A nanobody against a Sel1 repeat family protein from Polychytrium aggregatum

Target sequence: MAQFHLAECYRNGLGVDQDHAKAVELYRSLADRGIPQAQVALGRCYESGEGVEQDYNTTIEWYSKAADQGSED

Starting nanobody, numbered sequentially along the chain: DVQLQASGGGSVQAGGSLRLSCVASQNISSLPALGWYRQVPGSQRERVALIARLPAKLAGSVEGRFTISRDNAKNSIYLQMNNLKPEDSAVYYCRAISGSSYWGQGTQVTVSS

A model of the two together, with the target as the first chain:
């Protein structure tokens, strides 16, 4: 969770200079480890084109992965 | 928390159509994704459709027959189900995905041959 909050800080410029590419890098590391909040955040980045080129196919893939992890709840 | 209310289920003959609706308690434009799932007794829920702000994806088994849509002004998503088959009979659930998942109550769809 600490790494996720750091990514949010870079995305919003809170306590650091805003850096969307750095935020995406941090989200991707967490998302690859299966953290649902980061998978959703990374999907949002692709949907909006923040720190990455906009890509709706990648958006829906990450949202699907986050959704699949909550299926047992 | 997001509260979801699904409706529109019912009984229909094979080849028929139904439209499911799901109304959310908050502005759905702020939600990353929403979806429809279905469950037959004794099985896990399966994803039928997922929709983000713009992109959408259907399960292969319903592609070409079902369409998911959203209406931000009504805080609603819809599942248009055409050319229904007995295999589509299930309880259908809507779900909001926001880092955590929120489920609506189910609505029964029954397709008779």
């Amino acid at each position: 969770m600490a790494q996720f909050h750091l990514a949010e800080c870079y995305r919003n410029g809170l306590g650091v200079d805003q850096d969307h590419a750095k935020a995406v890098e941090l989200y991707r590391s967490l998302a690859d480890r299966g953290i649902p909040q980061a998978q959703v955040a990374l999907g949002r980045c692709y949907e909006s084109g923040e720190g990455v080129e906009q890509d709706y196919n990648t958006t829906i893939e990450w949202y699907s992965k986050a959704a699949d992890q909550g299926s047992e709840d | 928390d997001v509260q979801l209310q699904a409706s529109g289920g019912g009984s229909v003959q094979a080849g028929g159509s139904l439209r499911l609706s799901c109304v959310a308690s908050q502005n759905i434009s702020s939600l990353p994704a929403l979806g429809w799932y279905r469950q037959v007794p004794g099985s896990q829920r399966e994803r039928v459709a997922l929709i983000a702000r713009l992109p959408a994806k259907l399960a292969g088994s319903v592609e070409g027959r079902f369409t998911i849509s959203r209406d931000n002004a009504k805080n609603s998503i819809y599942l248009q189900m055409n050319n229904l088959k007995p295999e589509d009979s299930a309880v259908y659930y809507c779900r909001a995905i926001s880092g955590s998942s929120y489920w609506g109550q189910g609505t029964q769809v029954t397709v008779s041959s």

All structures and binding effects described here are computed estimates that have not been checked by experiment.

Round 1. Mutating the nanobody's Leu54 to Arg, Ile97 to Leu and Ser101 to Gly is predicted to boost binding. In CDR3, Ile97 meets only target Ala67, whereas Leu97 also reaches Val40, Tyr63 and Ala66, a largely nonpolar patch. In CDR2, position 54 trades a backbone hydrogen bond to target Glu47 for a hydrogen bond to Tyr56. Gly101 gives up a faint contact with target Gly70, and the nanobody's Arg95 loses its hold on Ala67. Credit cannot be divided among the mutations, and all are carried into the new parent.

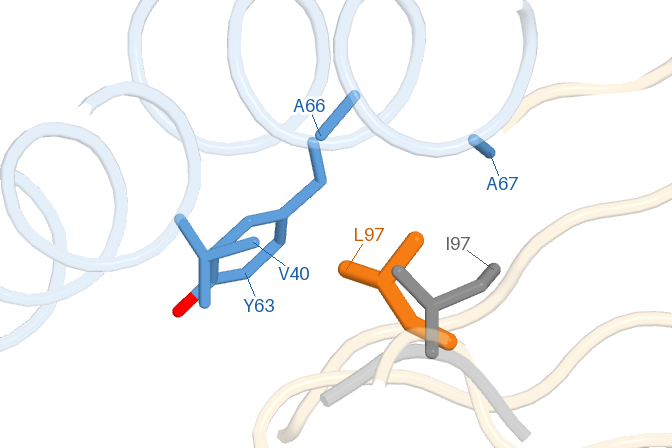
Ile97 to Leu beside Val40, Tyr63, Ala66 and Ala67, with the old side chain gray, the new one orange and target residues blue. Here and below, any dashes link polar atoms that lie close in one sampled model; the description keeps to bonds found in a majority of the models.

Round 2. Pro32 to Ala, in CDR1, leaves predicted affinity about the same. Proline lies against target Val40 and Tyr63, and alanine keeps only Tyr63, suggesting that the Val40 contact is dispensable here. The parent is retained.

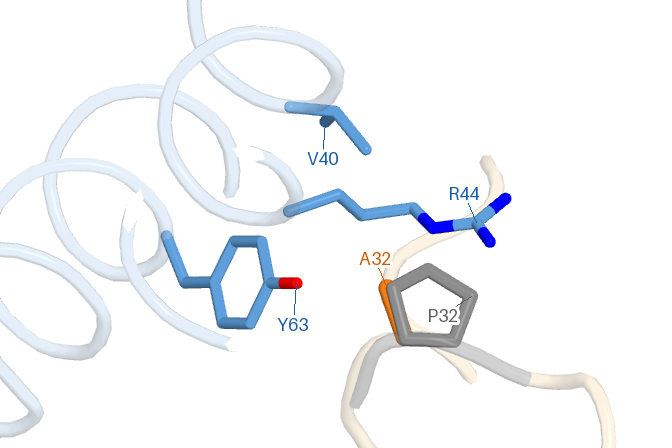
Pro32 to Ala near target Val40, Arg44 and Tyr63.

Round 3. With Leu50 to Asn, Arg95 to Ser and Leu97 to Phe, the variant ranks far lower. The model cannot place it reliably, so explanations rest on the parent's contacts. There, Leu50 in CDR2 covers target Ile60, Tyr63, Ser64 and Ala67, a surface that polar asparagine probably suits poorly. Serine may also be too short to replace Arg95's hydrogen bond to the target's Gly70 backbone.

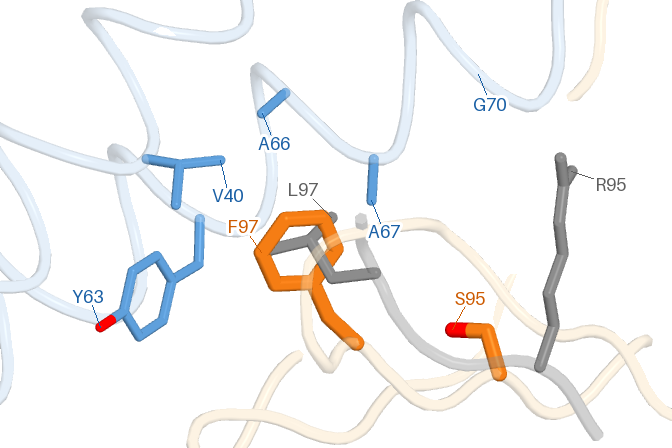
Leu97 to Phe and Arg95 to Ser, with target Val40, Tyr63, Ala66, Ala67 and Gly70.

Round 4. Ala33 to Leu, Leu50 to Ile and Lys57 to Val are together predicted to diminish binding sharply. No dependable complex emerges. Ala33 sits against target Tyr63, where leucine may lack room, and isoleucine's branching may fit differently at position 50. Valine cannot keep Lys57's salt bridge to target Glu61.

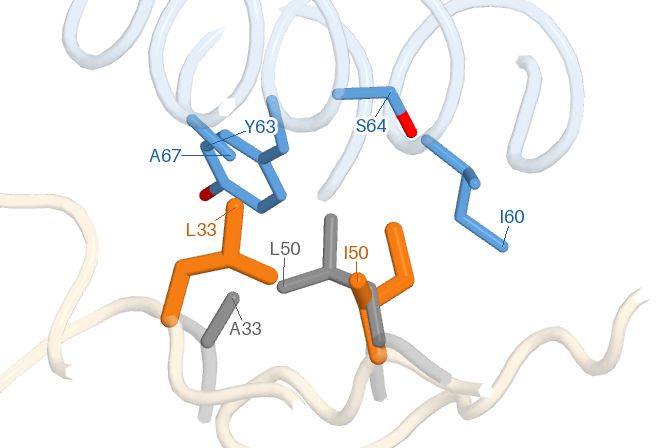
Leu50 to Ile and Ala33 to Leu near target Ile60, Tyr63, Ser64 and Ala67.

Round 5. The combination of Leu50 to Ala, Arg53 to Glu and Leu97 to Phe comes out far behind in the prediction. Its placement is uncertain. The parent's Arg53 forms a salt bridge with target Glu47, which glutamate would likely repel. Alanine would cover less surface than Leu50, and phenylalanine may overfill Leu97's site.

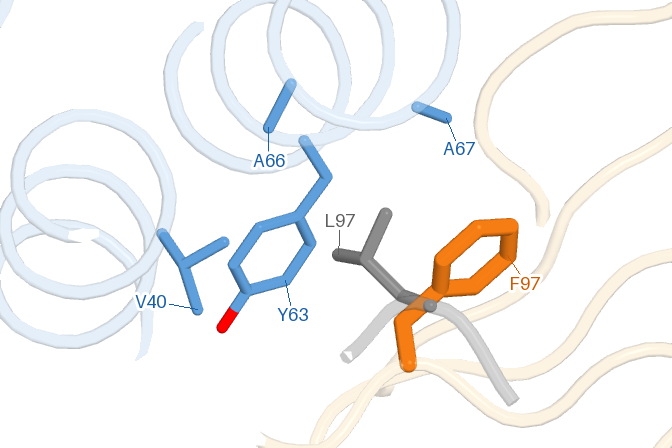
Leu97 to Phe, laid onto the parent's pose, with target Val40, Tyr63, Ala66 and Ala67.

Round 6. Leu50 to Met, Arg54 to Leu and Ala56 to Met make the nanobody less likely to bind, by the model. The complex is again poorly defined. Leucine cannot make Arg54's side-chain hydrogen bond to target Tyr56, while the methionines reshape the region facing target Ile60, which the nanobody's Ala56 only grazes. Any of these changes could contribute.

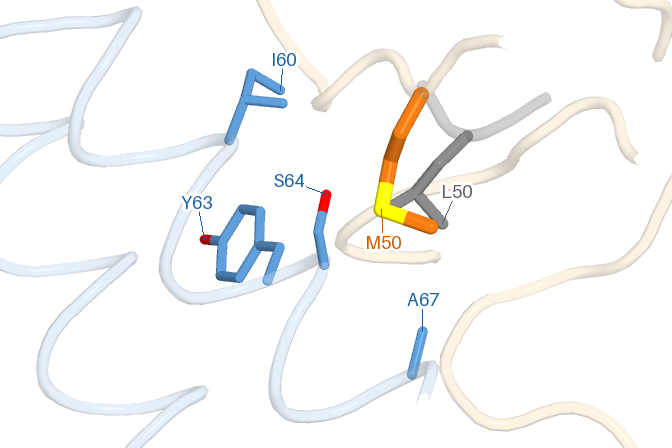
Leu50 to Met beside target Ile60, Tyr63, Ser64 and Ala67.

Round 7. For Lys57 to Leu alone, predicted affinity is lower. The salt bridge to target Glu61 disappears, and leucine merely brushes Ile60 and Ser64. Framework Arg47 also loses contact with target Ala67. In this parent, leucine seems to offer too little in exchange for the charge pair.

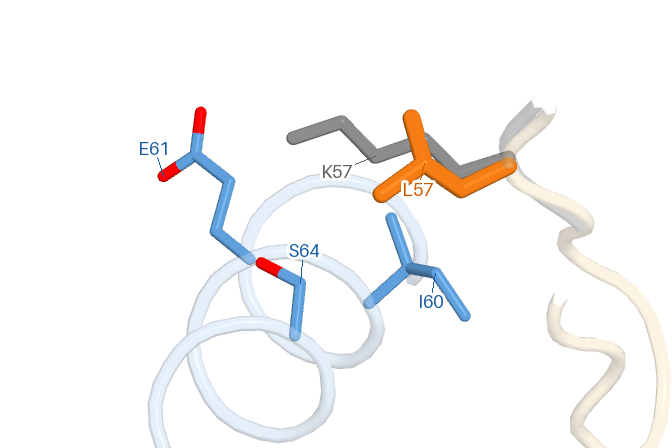
Lys57 to Leu near target Ile60, Glu61 and Ser64.

Round 8. Ala56 to Thr ranks lower than the parent. Both side chains only skim target Ile60, so the direct contact does not explain the result. The nanobody's Pro55 leaves target Thr59 and its Arg47 leaves Ala67, perhaps reflecting a small shift of the loop or the whole binder.

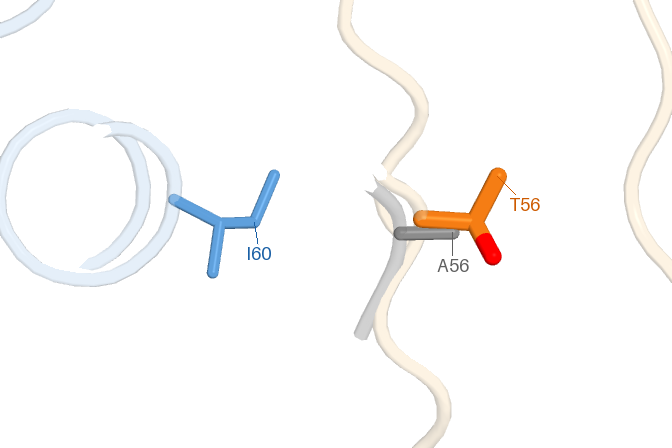
Ala56 to Thr next to target Ile60.

Round 9. Changing Pro32 to Asn, Leu50 to Gly and Leu97 to Val is predicted to diminish binding greatly. The model finds no convincing arrangement. All three parent residues surround target Tyr63, and making them polar or smaller plausibly strips away much of the nonpolar contact with its ring.

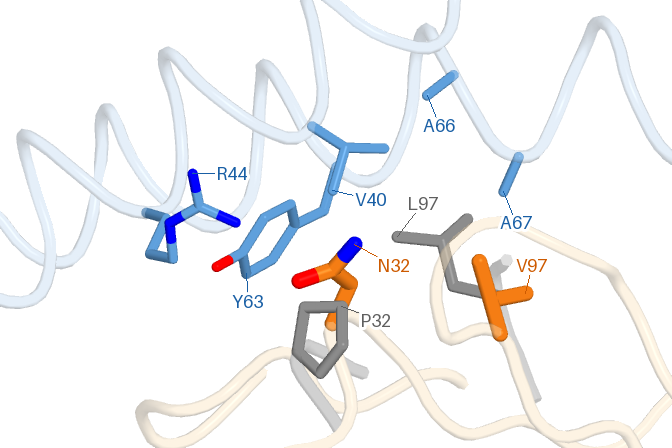
Leu97 to Val and Pro32 to Asn, laid onto the parent's pose, with target Val40, Tyr63 and Ala67.

Round 10. Arg54 to Trp comes out behind in the prediction. Tryptophan still rests against target Tyr56 but forms no hydrogen bond to it. The nanobody's Lys57 gains contact with target Ile60, while Pro55 loses Thr59 and Arg47 loses Ala67. Aromatic bulk appears not to replace arginine's polar interaction.

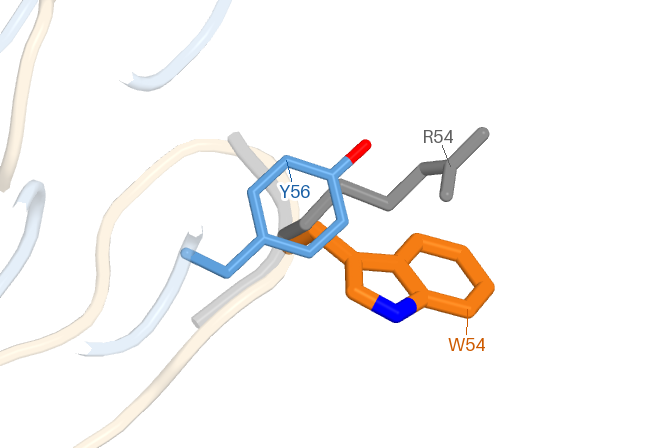
Arg54 to Trp beside target Tyr56.

Round 11. After Pro32 to Phe, Leu50 to Asp and Arg53 to Lys, predicted affinity is much lower. No trustworthy structure is available. Aspartate would place a charge against target Ile60 and Tyr63, a likely penalty. Phenylalanine adds bulk near Val40, and lysine keeps the charge facing Glu47 but changes its geometry. Their separate effects are unknown.

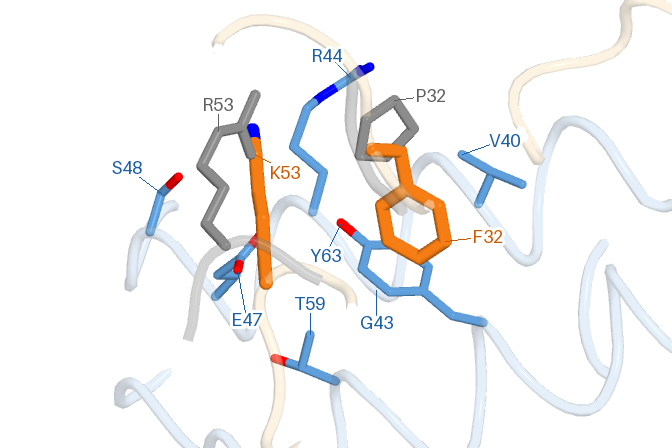
Pro32 to Phe and Arg53 to Lys, laid onto the parent's pose, with target Val40, Arg44, Glu47 and Tyr63.

Round 12. The single mutation Arg54 to Pro is far less likely to bind, by the model. The variant has no well-defined position on the target. Proline cannot donate a hydrogen bond to target Tyr56, and directly before the nanobody's Pro55 it may force CDR2 into an unsuitable shape.

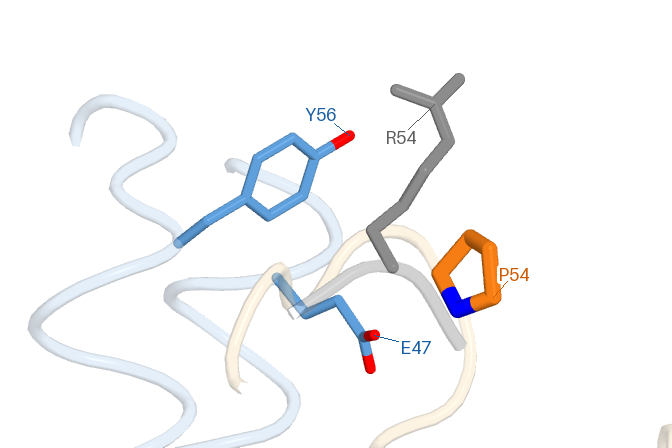
Arg54 to Pro, laid onto the parent's pose, with target Glu47 and Tyr56.

Round 13. A variant carrying Pro32 to Ile, Ala52 to Asn and Arg54 to Lys ranks far lower. Its binding mode is unresolved. The parent's Pro32 and Ala52 both touch target Tyr63, which larger replacements may crowd, and lysine may not reproduce arginine's bond to Tyr56.

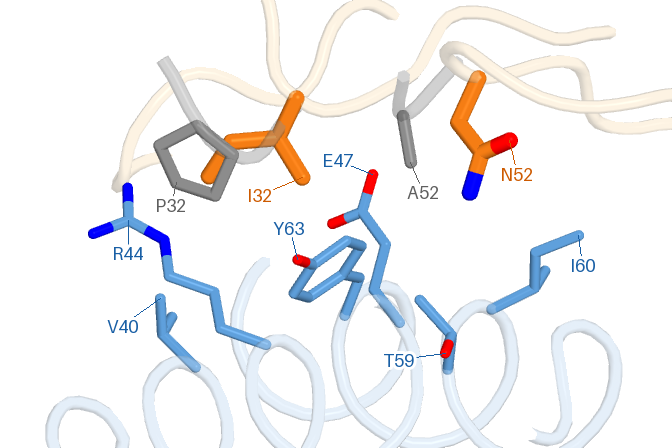
Pro32 to Ile and Ala52 to Asn near target Val40, Ile60 and Tyr63.

Round 14. Pro55 to Gly comes out ahead in the prediction. Proline contacts target Tyr56, Thr59 and Ile60, whereas glycine keeps only a trace of contact with Ile60, and the nanobody's Arg53 loses its backbone hydrogen bond to Glu47. Elsewhere, Lys57 settles against target Glu61 and Trp103 reaches Ser71. The local contacts do not explain the gain, though a more flexible CDR2 may let the nanobody seat better. This variant becomes the parent.

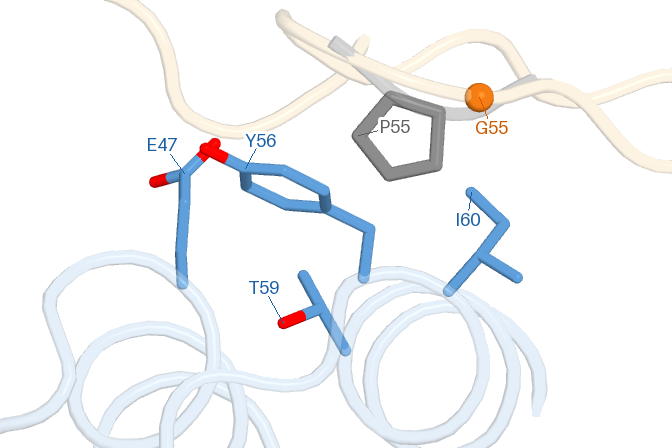
Pro55 to Gly with target Glu47, Tyr56, Thr59 and Ile60.

Round 15. Lys57 to Leu, now beside Gly55, ranks level with the parent. The salt bridge to target Glu61 is lost, as is Leu50's contact with Ala67, but Leu57 now lies firmly against Ile60. That nonpolar contact may offset a loss that went uncompensated in round 7. The parent stays unchanged.

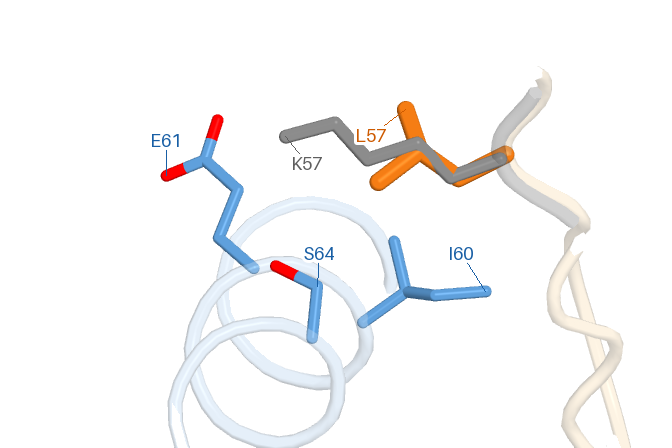
Lys57 to Leu beside target Ile60, Glu61 and Ser64.

Round 16. Together, Pro32 to Trp, Leu50 to Met and Arg53 to Tyr are predicted to diminish binding. Trp32 extends beyond target Tyr63 to Val40 and Arg44, and framework Tyr37 gains a hydrogen bond to Asp68. However, Met50 loses Tyr63 and Ala67, and Arg95 loses its bond to Gly70. Tyr53 removes a like-charge pairing with target Arg44 but also the salt bridge to Glu47. The losses apparently outweigh the gains.

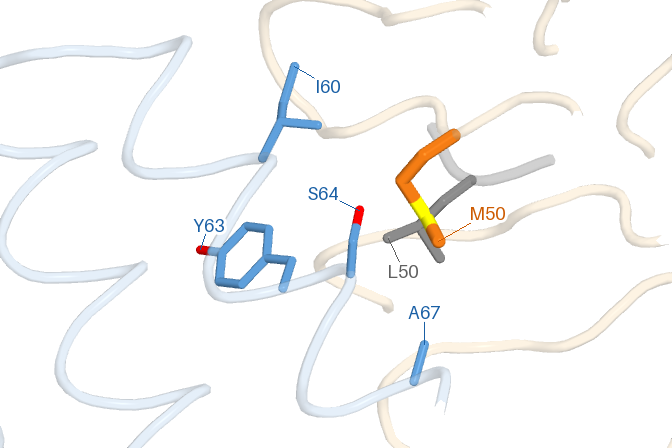
Leu50 to Met with target Ile60, Tyr63, Ser64 and Ala67.

Round 17. Pro32 to Ala, Ala56 to Thr and Lys57 to Leu are together predicted to boost binding greatly. Ala32 retains target Tyr63, Thr56 still only grazes Ile60, and Leu57 exchanges Glu61 for Ile60. Although Leu50 loses target Ala67, framework Tyr37 now contacts that residue and hydrogen-bonds to the backbone of Ala67 and Asp68. None of these mutations helped when tried singly, so the gain may arise from their combination in the Gly55 background, perhaps through repositioning of the framework. All are kept.

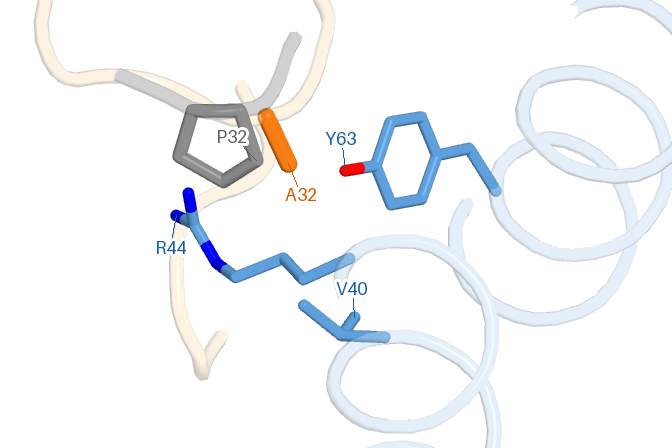
Pro32 to Ala near target Val40, Arg44 and Tyr63.

The round 17 variant is the best overall, with a confidently modeled interface and much higher predicted affinity than the start. It carries Ala32, Arg54, Gly55, Thr56, Leu57, Leu97 and Gly101.

Final nanobody: DVQLQASGGGSVQAGGSLRLSCVASQNISSLAALGWYRQVPGSQRERVALIARRGTLLAGSVEGRFTISRDNAKNSIYLQMNNLKPEDSAVYYCRALSGSGYWGQGTQVTVSS

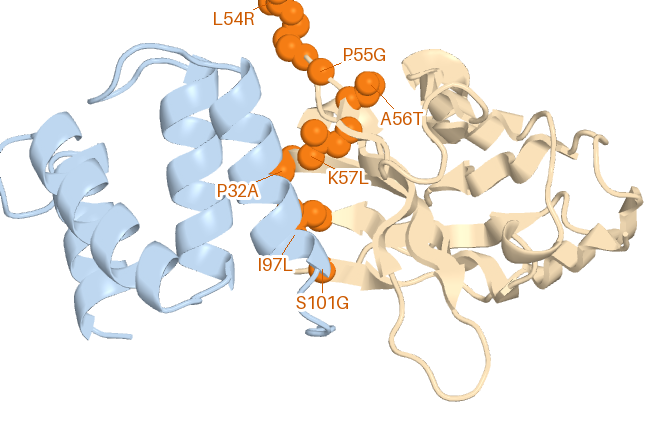
The final complex, with the target pale blue, the nanobody pale orange and side chains that differ from the start as orange spheres.

The predictions favor nonpolar coverage of the target's helical face around Tyr63: small residues at nanobody positions 32, 33 and 52, and leucines at 50 and 97. Every variant replacing either leucine falls behind, although each also carries other mutations. Around this center, the favored design pairs Arg53 with target Glu47, Arg54 with Tyr56 and Arg47 with Asp68, while Tyr37 and Arg95 hydrogen-bond to the target backbone across Ala67 to Gln69. Glycine is preferred to proline at 55, and Thr56 and Leu57 are favored only together with Gly55 and Ala32. The predictions argue against proline or tryptophan at 54 and, less directly, against polar or shortened side chains at 50, loss of the positive charge at 53, and added bulk around target Tyr63.